The target is arsenate reductase from Flavobacteriaceae, possibly just one domain of it.

Target sequence: MIVIYHNPDSKNSNSCLEILETSKHDTQKIKYQDKPLDAIKLQKIINILKISPLEIIRTNEPLWKEKFEHLIKSGVEFTDQEYIEIMIEHQELIERPIVINGQKAVIGKQSKKIFEISS

Starting antibody Fv, with heavy and light chains each numbered sequentially: VH: EVQLQESGPSLVKPSQTLSLTCSVTGDSPRGSFWSWIRKFPGNKLEYMGYIDLDGDTVYHPSLKSRISITRDTSKNQHYLQLSSVTTEDTATYYCANFGLSYWGEGTLVTVSA VL: DIVLTQSPATLSVTPGDSVSLSCRASQSVKNYLHWYQQKSHESPRLLIKYVYIQRSGIPSRFSGSGSGTDFTLSINSVETEDFGMYFCQQSHQRVSTFGGGTKLEIK

Predicted starting complex, target first:
């Protein structure tokens, strides 16, 4: 079963859903407004993706640019734990879609890579 | 809403082990990093330590020989154990998330003969 | 260990006054400095993280400033609901420390 954390207002998220429906895989769709990610699940996703927590943050969001980008420019170096806590408190900062199939995952504009995790 | 609630005995005798449970209910920050803080008489706050997502702990140096923070993620509970207590350990004990944005209601623990 | 020294210990004011609460660190904490309010019989409440960032729902009359070793919490036009204890906390070290607190009380 493939799990997708999606934003229905996102073109990338909707494109990802269309690919999954064409592939005929069983898919569980999770809208982030209904079921926010928790810290354990977010950490597992980051580990599967083999990225730093910063790489899953939507840095073009107004909240990030106005408050957190200023802190980083002033010399704050957030730890991985702090990045996760920021994203848990501000769910809109978490990049979506996130598509998971067991121990494999893809994120964001990598929707064409879904076939790599479905095999 | 997230709710944190401390539970355990309100009276502990010197030399015994103080044991507290933090129960977390509600949405997010389930499975968060967990901290324990205590407030002494006289309004002094002391950060006791935390447990991270990997289960690794960081403790206040003065408590390191006596403190243990553990968790049970299946029950959404976190535990504090403080051994060899003295009357100086009398305080209100709080659990909180790592970022200290969510606090339990606190529980007063008195160490008395 | 980083010691946080808050001053004054007690600040007596009339509602409507504007006040500043000081927190000084024994060594630089960069911008890892946070402010909490604790009213009688309540748990601490996070007001401001990272010197400047108000938590959602905190009134705009609360603001923070400073960097490094010297930090200020400002309350513009104190309201009766604002009386209580105020604590600073640093998270620059793995083991956090708190200041001794400032009691804001009615004059």
């Amino acid at each position: 079963m493939i799990v997708i954390y999606h934003n229905p207002d996102s073109k990338n998220s909707n494109s990802c859903l269309e690919i999954l429906e064409t592939s005929k895989h069983d898919t569980q769709k999770i809208k982030y407004q209904d079921k926010p990610l928790d810290a354990i699940k977010l950490q597992k996703i980051i580990n599967i993706l083999k990225i730093s927590p910063l790489e899953i943050i939507r840095t073009n969001e107004p909240l990030w640019k106005e408050k957190f980008e200023h802190l980083i420019k002033s010399g704050v170096e957030f730890t991985d734990q702090e990045y996760i806590e920021i994203m848990i408190e501000h769910q809109e900062l978490i990049e979506r879609p996130i598509v998971i199939n067991g121990q494999k995952a893809v994120i964001g504009k990598q929707s064409k890579k879904i076939f790599e995790i479905s095999s | 809403e997230v709710q944190l609630q401390e539970s355990g005995p309100s009276l502990v005798k010197p030399s015994q082990t103080l044991s507290l449970t933090c129960s977390v209910t509600g949405d997010s920050p389930r499975g968060s990093f967990w901290s324990w803080i205590r407030k002494f008489p006289g309004n002094k706050l002391e950060y006791m330590g935390y447990i991270d997502l990997d289960g690794d702990t960081v403790y206040h140096p003065s408590l390191k020989s006596r403190i243990s923070i553990t968790r049970d993620t299946s029950k959404n509970q976190h535990y504090l154990q403080l051994s060899s207590v003295t009357t100086e350990d009398t305080a209100t004990y709080y659990c909180a998330n790592f970022g200290l944005s969510y606090w339990g209601e606190g529980t007063l623990v008195t160490v008395s003969a | 260990d980083i010691v946080l020294t808050q001053s004054p210990a007690t600040l007596s004011v009339t509602p409507g006054d504007s006040v500043s609460l000081s927190c000084r660190a024994s060594q630089s904490v960069k911008n890892y400095l946070h402010w909490y309010q604790q009213k009688s019989h309540e748990s601490p409440r996070l007001l401001i993280k990272y010197v400047y960032i108000q938590r959602s729902g905190i009134p705009s009359r609360f603001s923070g400033s400073g960097s490094g070793t010297d930090f200020t919490l400002s309350i513009n036009s104190v309201e009766t609901e604002d009386f209580g204890m105020y604590f600073c906390q640093q998270s620059h070290q793995r083991v956090s420390t708190f200041g001794g607190g400032t009691k804001l009380e009615i004059k």

Every structure and effect described here is a computed prediction, not a measurement, and real binding may differ.

We begin with heavy Arg30→Asn + light Tyr50→Glu, predicted to be probably looser than the parent, our best design so far. CDR-H1 loses a positive charge, and CDR-L2 trades a ring for an acid. Neither design docks convincingly, so contacts cannot tell us why. We keep the starting sequence.

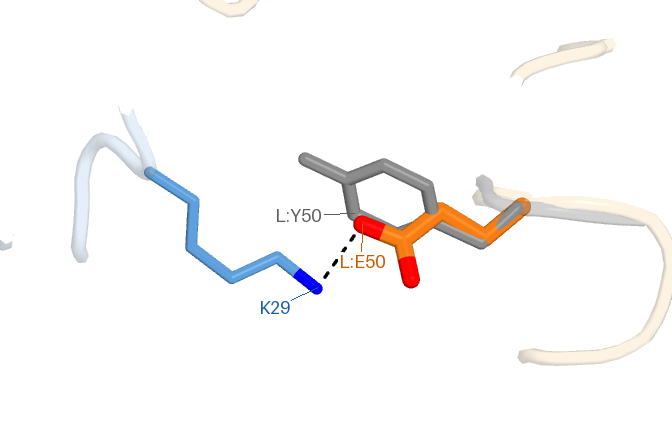
Light Tyr50→Glu near target Lys29, with the old binder laid onto the new pose, the old side chain gray, the new one orange and the target blue. In every panel, a dashed line is a polar contact in that particular model; the discussion ignores those that don't recur across predictions.

Here's the takeaway for heavy Ser101→Lys + Tyr102→Asn: predicted binding deteriorates. CDR-H3 gains a charge and loses a ring, but we still have no reliable pose to interpret. Both mutations are dropped.

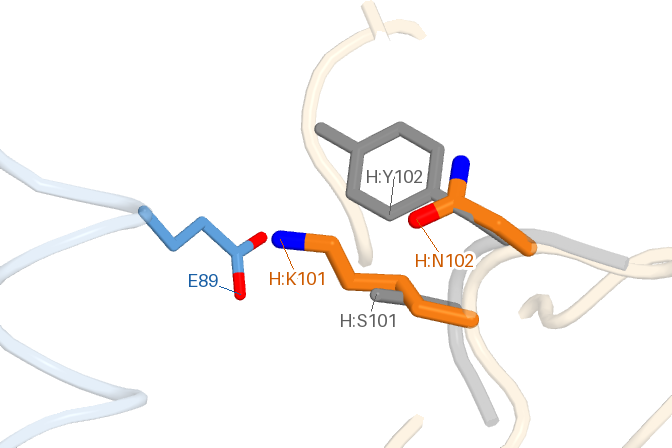
Heavy Ser101→Lys + Tyr102→Asn, with target Glu89.

Binding after heavy Phe98→Leu + Gly99→Met is predicted to be stronger. Where the placement was uncertain, CDR-H3 now settles against a target helix. Heavy Met99 lies against the target's Glu85 and Ile86 and makes a backbone hydrogen bond with Glu85, while heavy Leu98 only grazes Gln81, Glu82 and Glu85. Methionine plausibly supplies nonpolar surface that glycine lacks, though we cannot divide the credit. This becomes the parent.

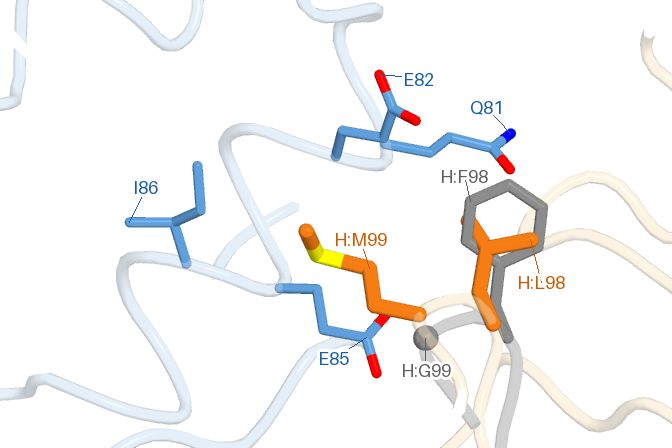
Heavy Phe98→Leu + Gly99→Met, with target Gln81, Glu82, Glu85 and Ile86.

With light Asn31→Leu + Tyr32→Arg applied in CDR-L1, predicted binding is enhanced. Light Asn31 hydrogen-bonded to the target's Ser74; leucine instead rests against both Ser74 and Leu71. Light Arg32 keeps the tyrosine's packing on target Val76 and its hydrogen bond to the Glu77 backbone, and adds a salt bridge to Glu82. Nearby, light Tyr52 reaches target His70, and light Gln54 loses a backbone hydrogen bond with Lys67. Nonpolar packing and charge pairing could both contribute, and we carry both mutations forward.

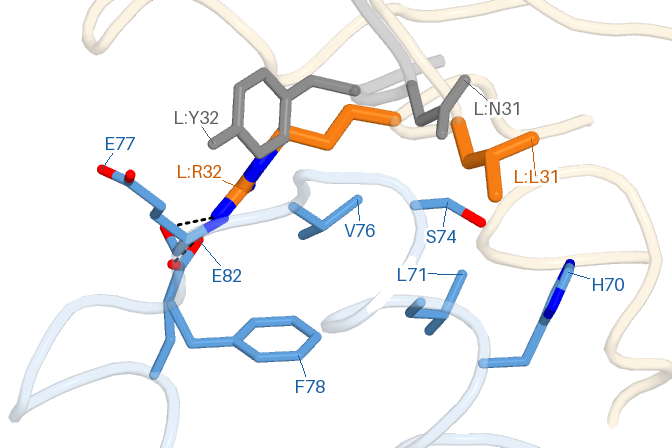
Light Asn31→Leu + Tyr32→Arg, with target His70, Leu71, Ser74, Val76, Glu77, Phe78 and Glu82.

The light Arg32→Tyr + Tyr52→Thr change seems to do little to predicted binding. The salt bridge disappears, though the Val76 and Glu77 contacts remain. In CDR-L2, threonine gives up the tyrosine's hydrogen bond to the target's Lys67 backbone and its packing on His70 and Leu71. Light Leu31 also leaves Leu71. Perhaps the heavy chain compensates, since its Leu53 and Leu98 now meet target Gln81, and Leu98 makes a backbone hydrogen bond with Glu85. The salt bridge appears dispensable here, but the parent stays.

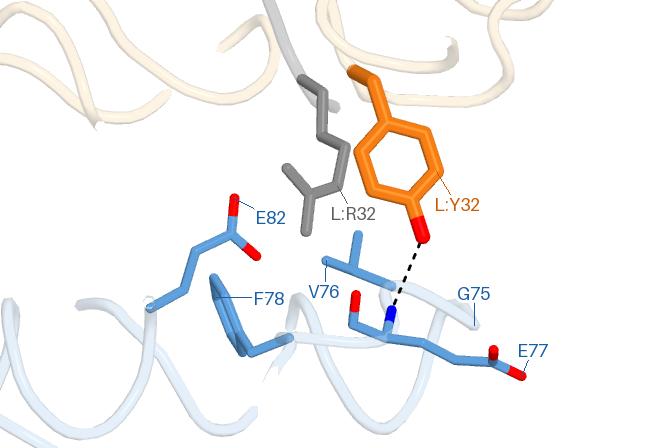
Light Arg32→Tyr, with target Gly75, Val76, Glu77, Phe78 and Glu82.

Next comes heavy Phe33→Val + light Tyr52→Ser, probably indistinguishable from the parent in the model. Valine in CDR-H1 touches the target's Gln81 as phenylalanine did, and heavy Leu53 joins it there. Light Ser52 loses the tyrosine's contacts, again at no evident cost, suggesting that this ring is not essential. Neither mutation is kept.

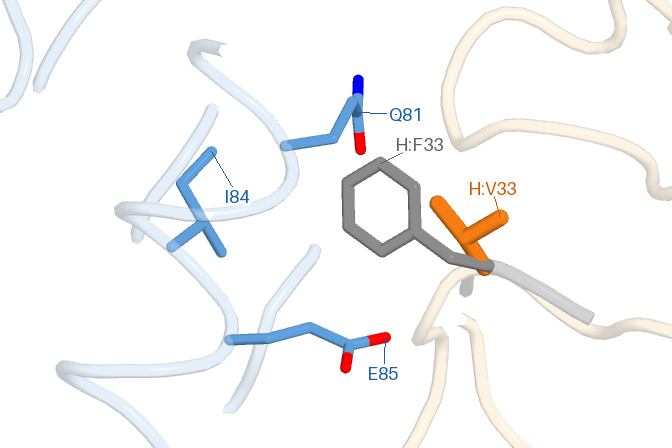
Heavy Phe33→Val, with target Gln81, Ile84 and Glu85.

For heavy Leu98→Ile + light Arg32→Tyr, the takeaway is that predicted binding deteriorates sharply. The parent's heavy Leu98 merely brushes the target's Glu82 and Glu85, and its light Arg32 engages Val76, Glu77 and Glu82, but now the whole pose becomes unreliable. Light Tyr32 was tolerated earlier with a different partner, so suspicion falls on isoleucine, whose branch next to the backbone may disturb CDR-H3. We discard the pair.

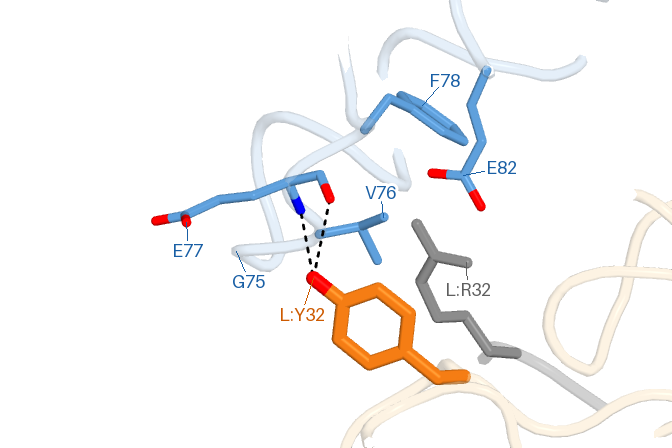
Light Arg32→Tyr, with target Gly75, Val76, Glu77, Phe78 and Glu82.

Binding after heavy Arg30→Ile + Gly31→Thr is expected to be about the same. Heavy Arg30 lay against the target's Asp38; isoleucine meets Ile88 instead, and heavy Pro29 takes over at Asp38. Heavy Thr31 loses the glycine's faint touch on Ala39. CDR-H1 seems simply to exchange contacts, and the parent stands.

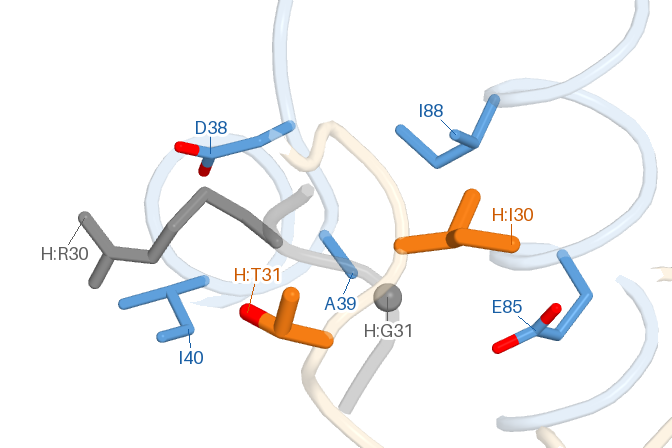
Heavy Arg30→Ile + Gly31→Thr, with target Asp38, Ala39, Ile40, Glu85 and Ile88.

With heavy Trp34→Ile + light Tyr50→His applied, the model expects enhanced binding. Heavy position 34 has no lasting target contact either way, and light His50 sits against the target's Leu71 and Phe78 just as tyrosine did. The differences lie elsewhere: heavy Arg30 now packs and forms a salt bridge with Glu89, heavy Phe33 reaches Ile84, and light Tyr52 leaves Leu71. Removing the bulky tryptophan may let CDR-H1 reseat, although this step isolates neither mutation. Both enter the parent.

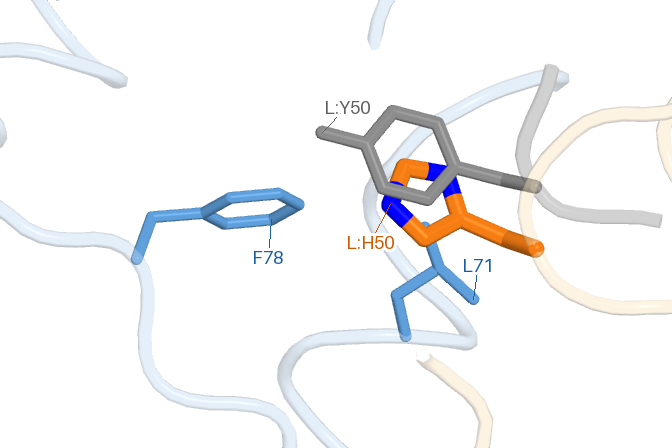
Light Tyr50→His, with target Leu71 and Phe78.

The heavy Ser28→Thr + light Arg94→Leu change seems to leave predicted binding where it was. These positions, in CDR-H1 and CDR-L3, make no steady contact with the target before or after, which probably explains it. We keep the parent.

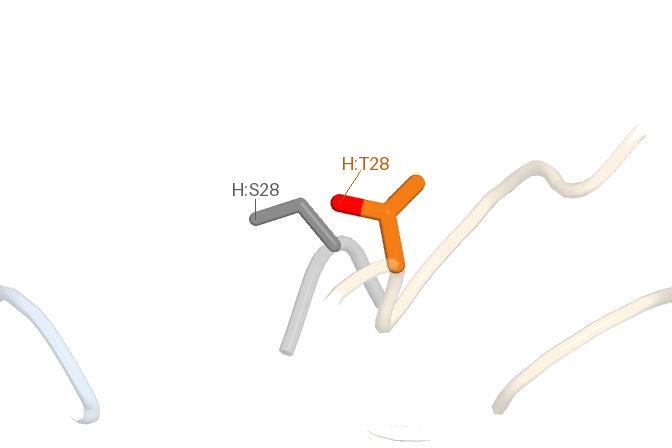
Heavy Ser28→Thr, with no target residue close enough to draw.

Now consider heavy Ser28→Thr + light Arg55→His, computed to be probably no different from the parent. Threonine again finds nothing to hold, and light position 55 in CDR-L2 stays clear of the target with either side chain. Neither is adopted.

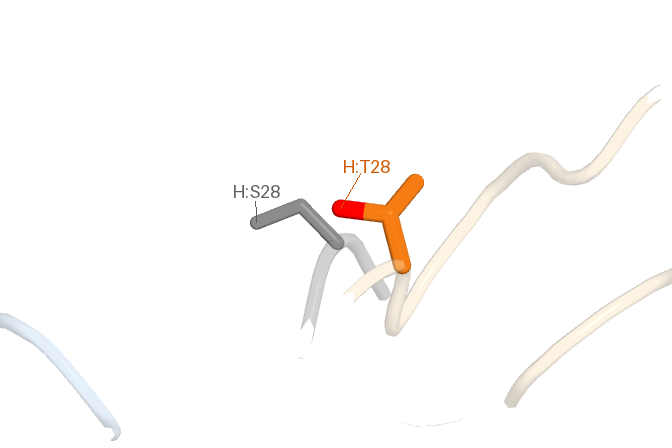
Heavy Ser28→Thr, without any target residue in drawing range.

Here's the takeaway for light Gln54→Leu + His92→Leu: modelled binding deteriorates. Neither position, in CDR-L2 or CDR-L3, holds the target before or after. Yet heavy Met99 loses target Phe78, light Leu31 loses Leu71, and light Lys30 loses its hydrogen bond to the Gly75 backbone, while light Ile53 gains Leu71. These polar residues may help position the loops that do make contact, so we retain them.

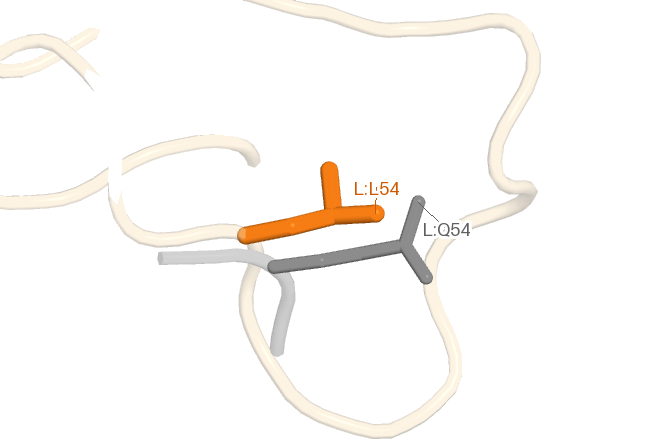
Light Gln54→Leu, with no target residue near enough to show.

Binding after light Val29→Ile + Arg55→His is predicted to be essentially the same. The extra carbon in CDR-L1 brings no target contact, and position 55 remains out of touch with either residue. The parent is unchanged.

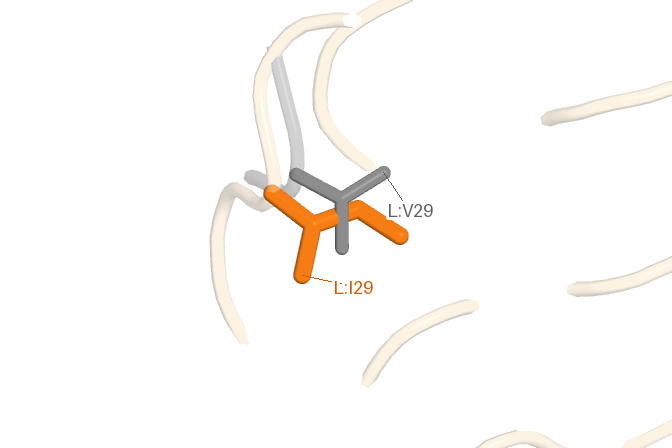
Light Val29→Ile, with the target too distant to draw.

With heavy Leu98→His + light His50→Ile applied, predicted binding is greatly reduced. In this parent, heavy Leu98 presses against the target's Gln81 and Glu82 and makes a backbone hydrogen bond with Glu85; histidine only skims Glu85. Light Ile50 keeps Phe78 but trades Leu71 for Val76. Heavy Phe33 loses Ile84, heavy Met99 loses Phe78, and heavy Leu53 loses its backbone hydrogen bond with Gln81, although heavy Tyr102 gains packing on Glu89. Either mutation could be unseating the interface, and both are dropped.

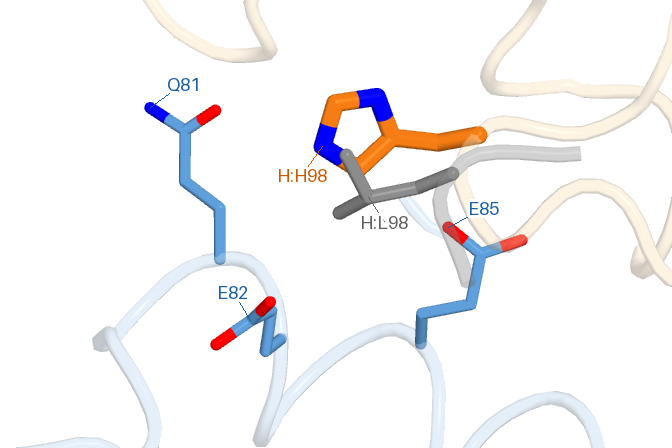
Heavy Leu98→His, with target Gln81, Glu82 and Glu85.

The heavy Leu98→Tyr + Tyr102→Ala change seems to hurt predicted binding badly. Heavy Tyr98 lies against the target's Glu82 and Glu85, but lacks leucine's Gln81 contact and backbone hydrogen bond. Alanine forfeits the hydrogen bond from heavy Tyr102 to Glu89. Hydrogen bonds from heavy Asn97 to Glu85 and heavy Leu53 to Gln81 also vanish, as does heavy Phe33's contact with Ile84. New packing by heavy Ser32 and Leu53 on Ile40, and light Ile53 on Leu71, apparently cannot compensate. A ring may fit poorly at heavy 98, though the alanine could share the blame. The parent stays.

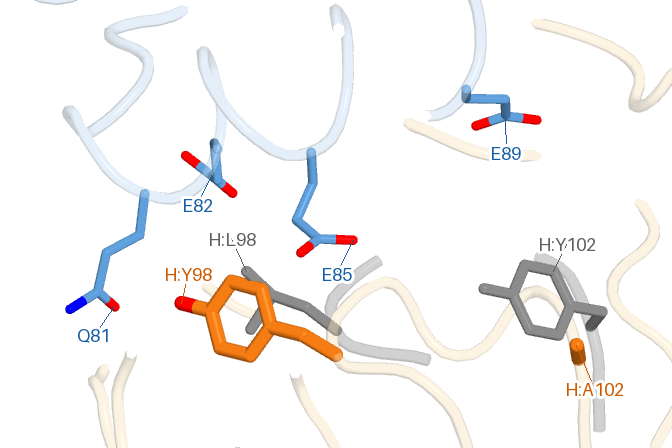
Heavy Leu98→Tyr + Tyr102→Ala, with target Gln81, Glu82, Glu85 and Glu89.

Our best design therefore carries heavy Trp34→Ile + Phe98→Leu + Gly99→Met and light Asn31→Leu + Tyr32→Arg + Tyr50→His. It is predicted to bind far better than the start, with moderate confidence in the interface.

Final sequence: VH: EVQLQESGPSLVKPSQTLSLTCSVTGDSPRGSFISWIRKFPGNKLEYMGYIDLDGDTVYHPSLKSRISITRDTSKNQHYLQLSSVTTEDTATYYCANLMLSYWGEGTLVTVSA VL: DIVLTQSPATLSVTPGDSVSLSCRASQSVKLRLHWYQQKSHESPRLLIKHVYIQRSGIPSRFSGSGSGTDFTLSINSVETEDFGMYFCQQSHQRVSTFGGGTKLEIK

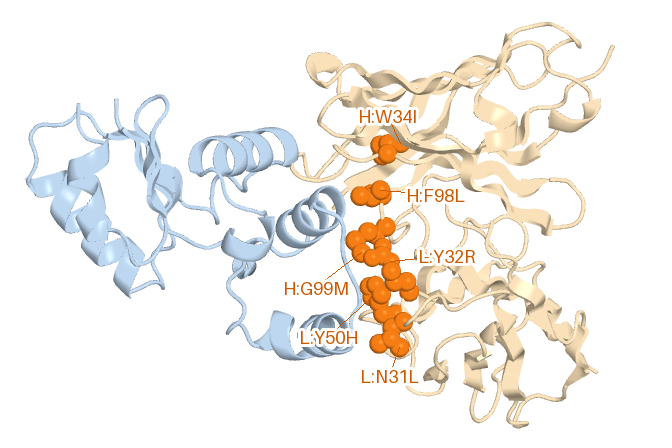
The whole final complex, with the target pale blue, the binder pale orange and side chains that differ from the start as orange spheres.

So what does this target want? The predictions favor a heavy chain seated along its acidic helix from Gln81 to Glu89. Leucine at heavy 98 and methionine at 99 supply nonpolar packing and backbone hydrogen bonds with Glu85, the methionine also reaching Phe78 and Ile86. Around them, heavy Asn97 hydrogen-bonds to Glu85, heavy Tyr102 and Arg30 offer Glu89 a donor and a positive charge, and heavy Phe33 and Leu53 cover Gln81 and Ile84. The smaller isoleucine at heavy 34 may help indirectly.

On the light chain, the predictions favor leucine at 31 and histidine at 50 against the target's Leu71 and Phe78 patch. Light 32 suits a side chain that can cover Val76 and donate a hydrogen bond to the Glu77 backbone, as arginine and tyrosine both do. Light 29, 52, 55 and 94 and heavy 28 appear tolerant of the mutations tried.

Above all, the predictions argue against isoleucine or a ring at heavy 98, though each was tested only alongside another mutation. They also discourage removing heavy Tyr102, or turning light Gln54 and His92 together into leucines, even though those two make no steady contact with the target.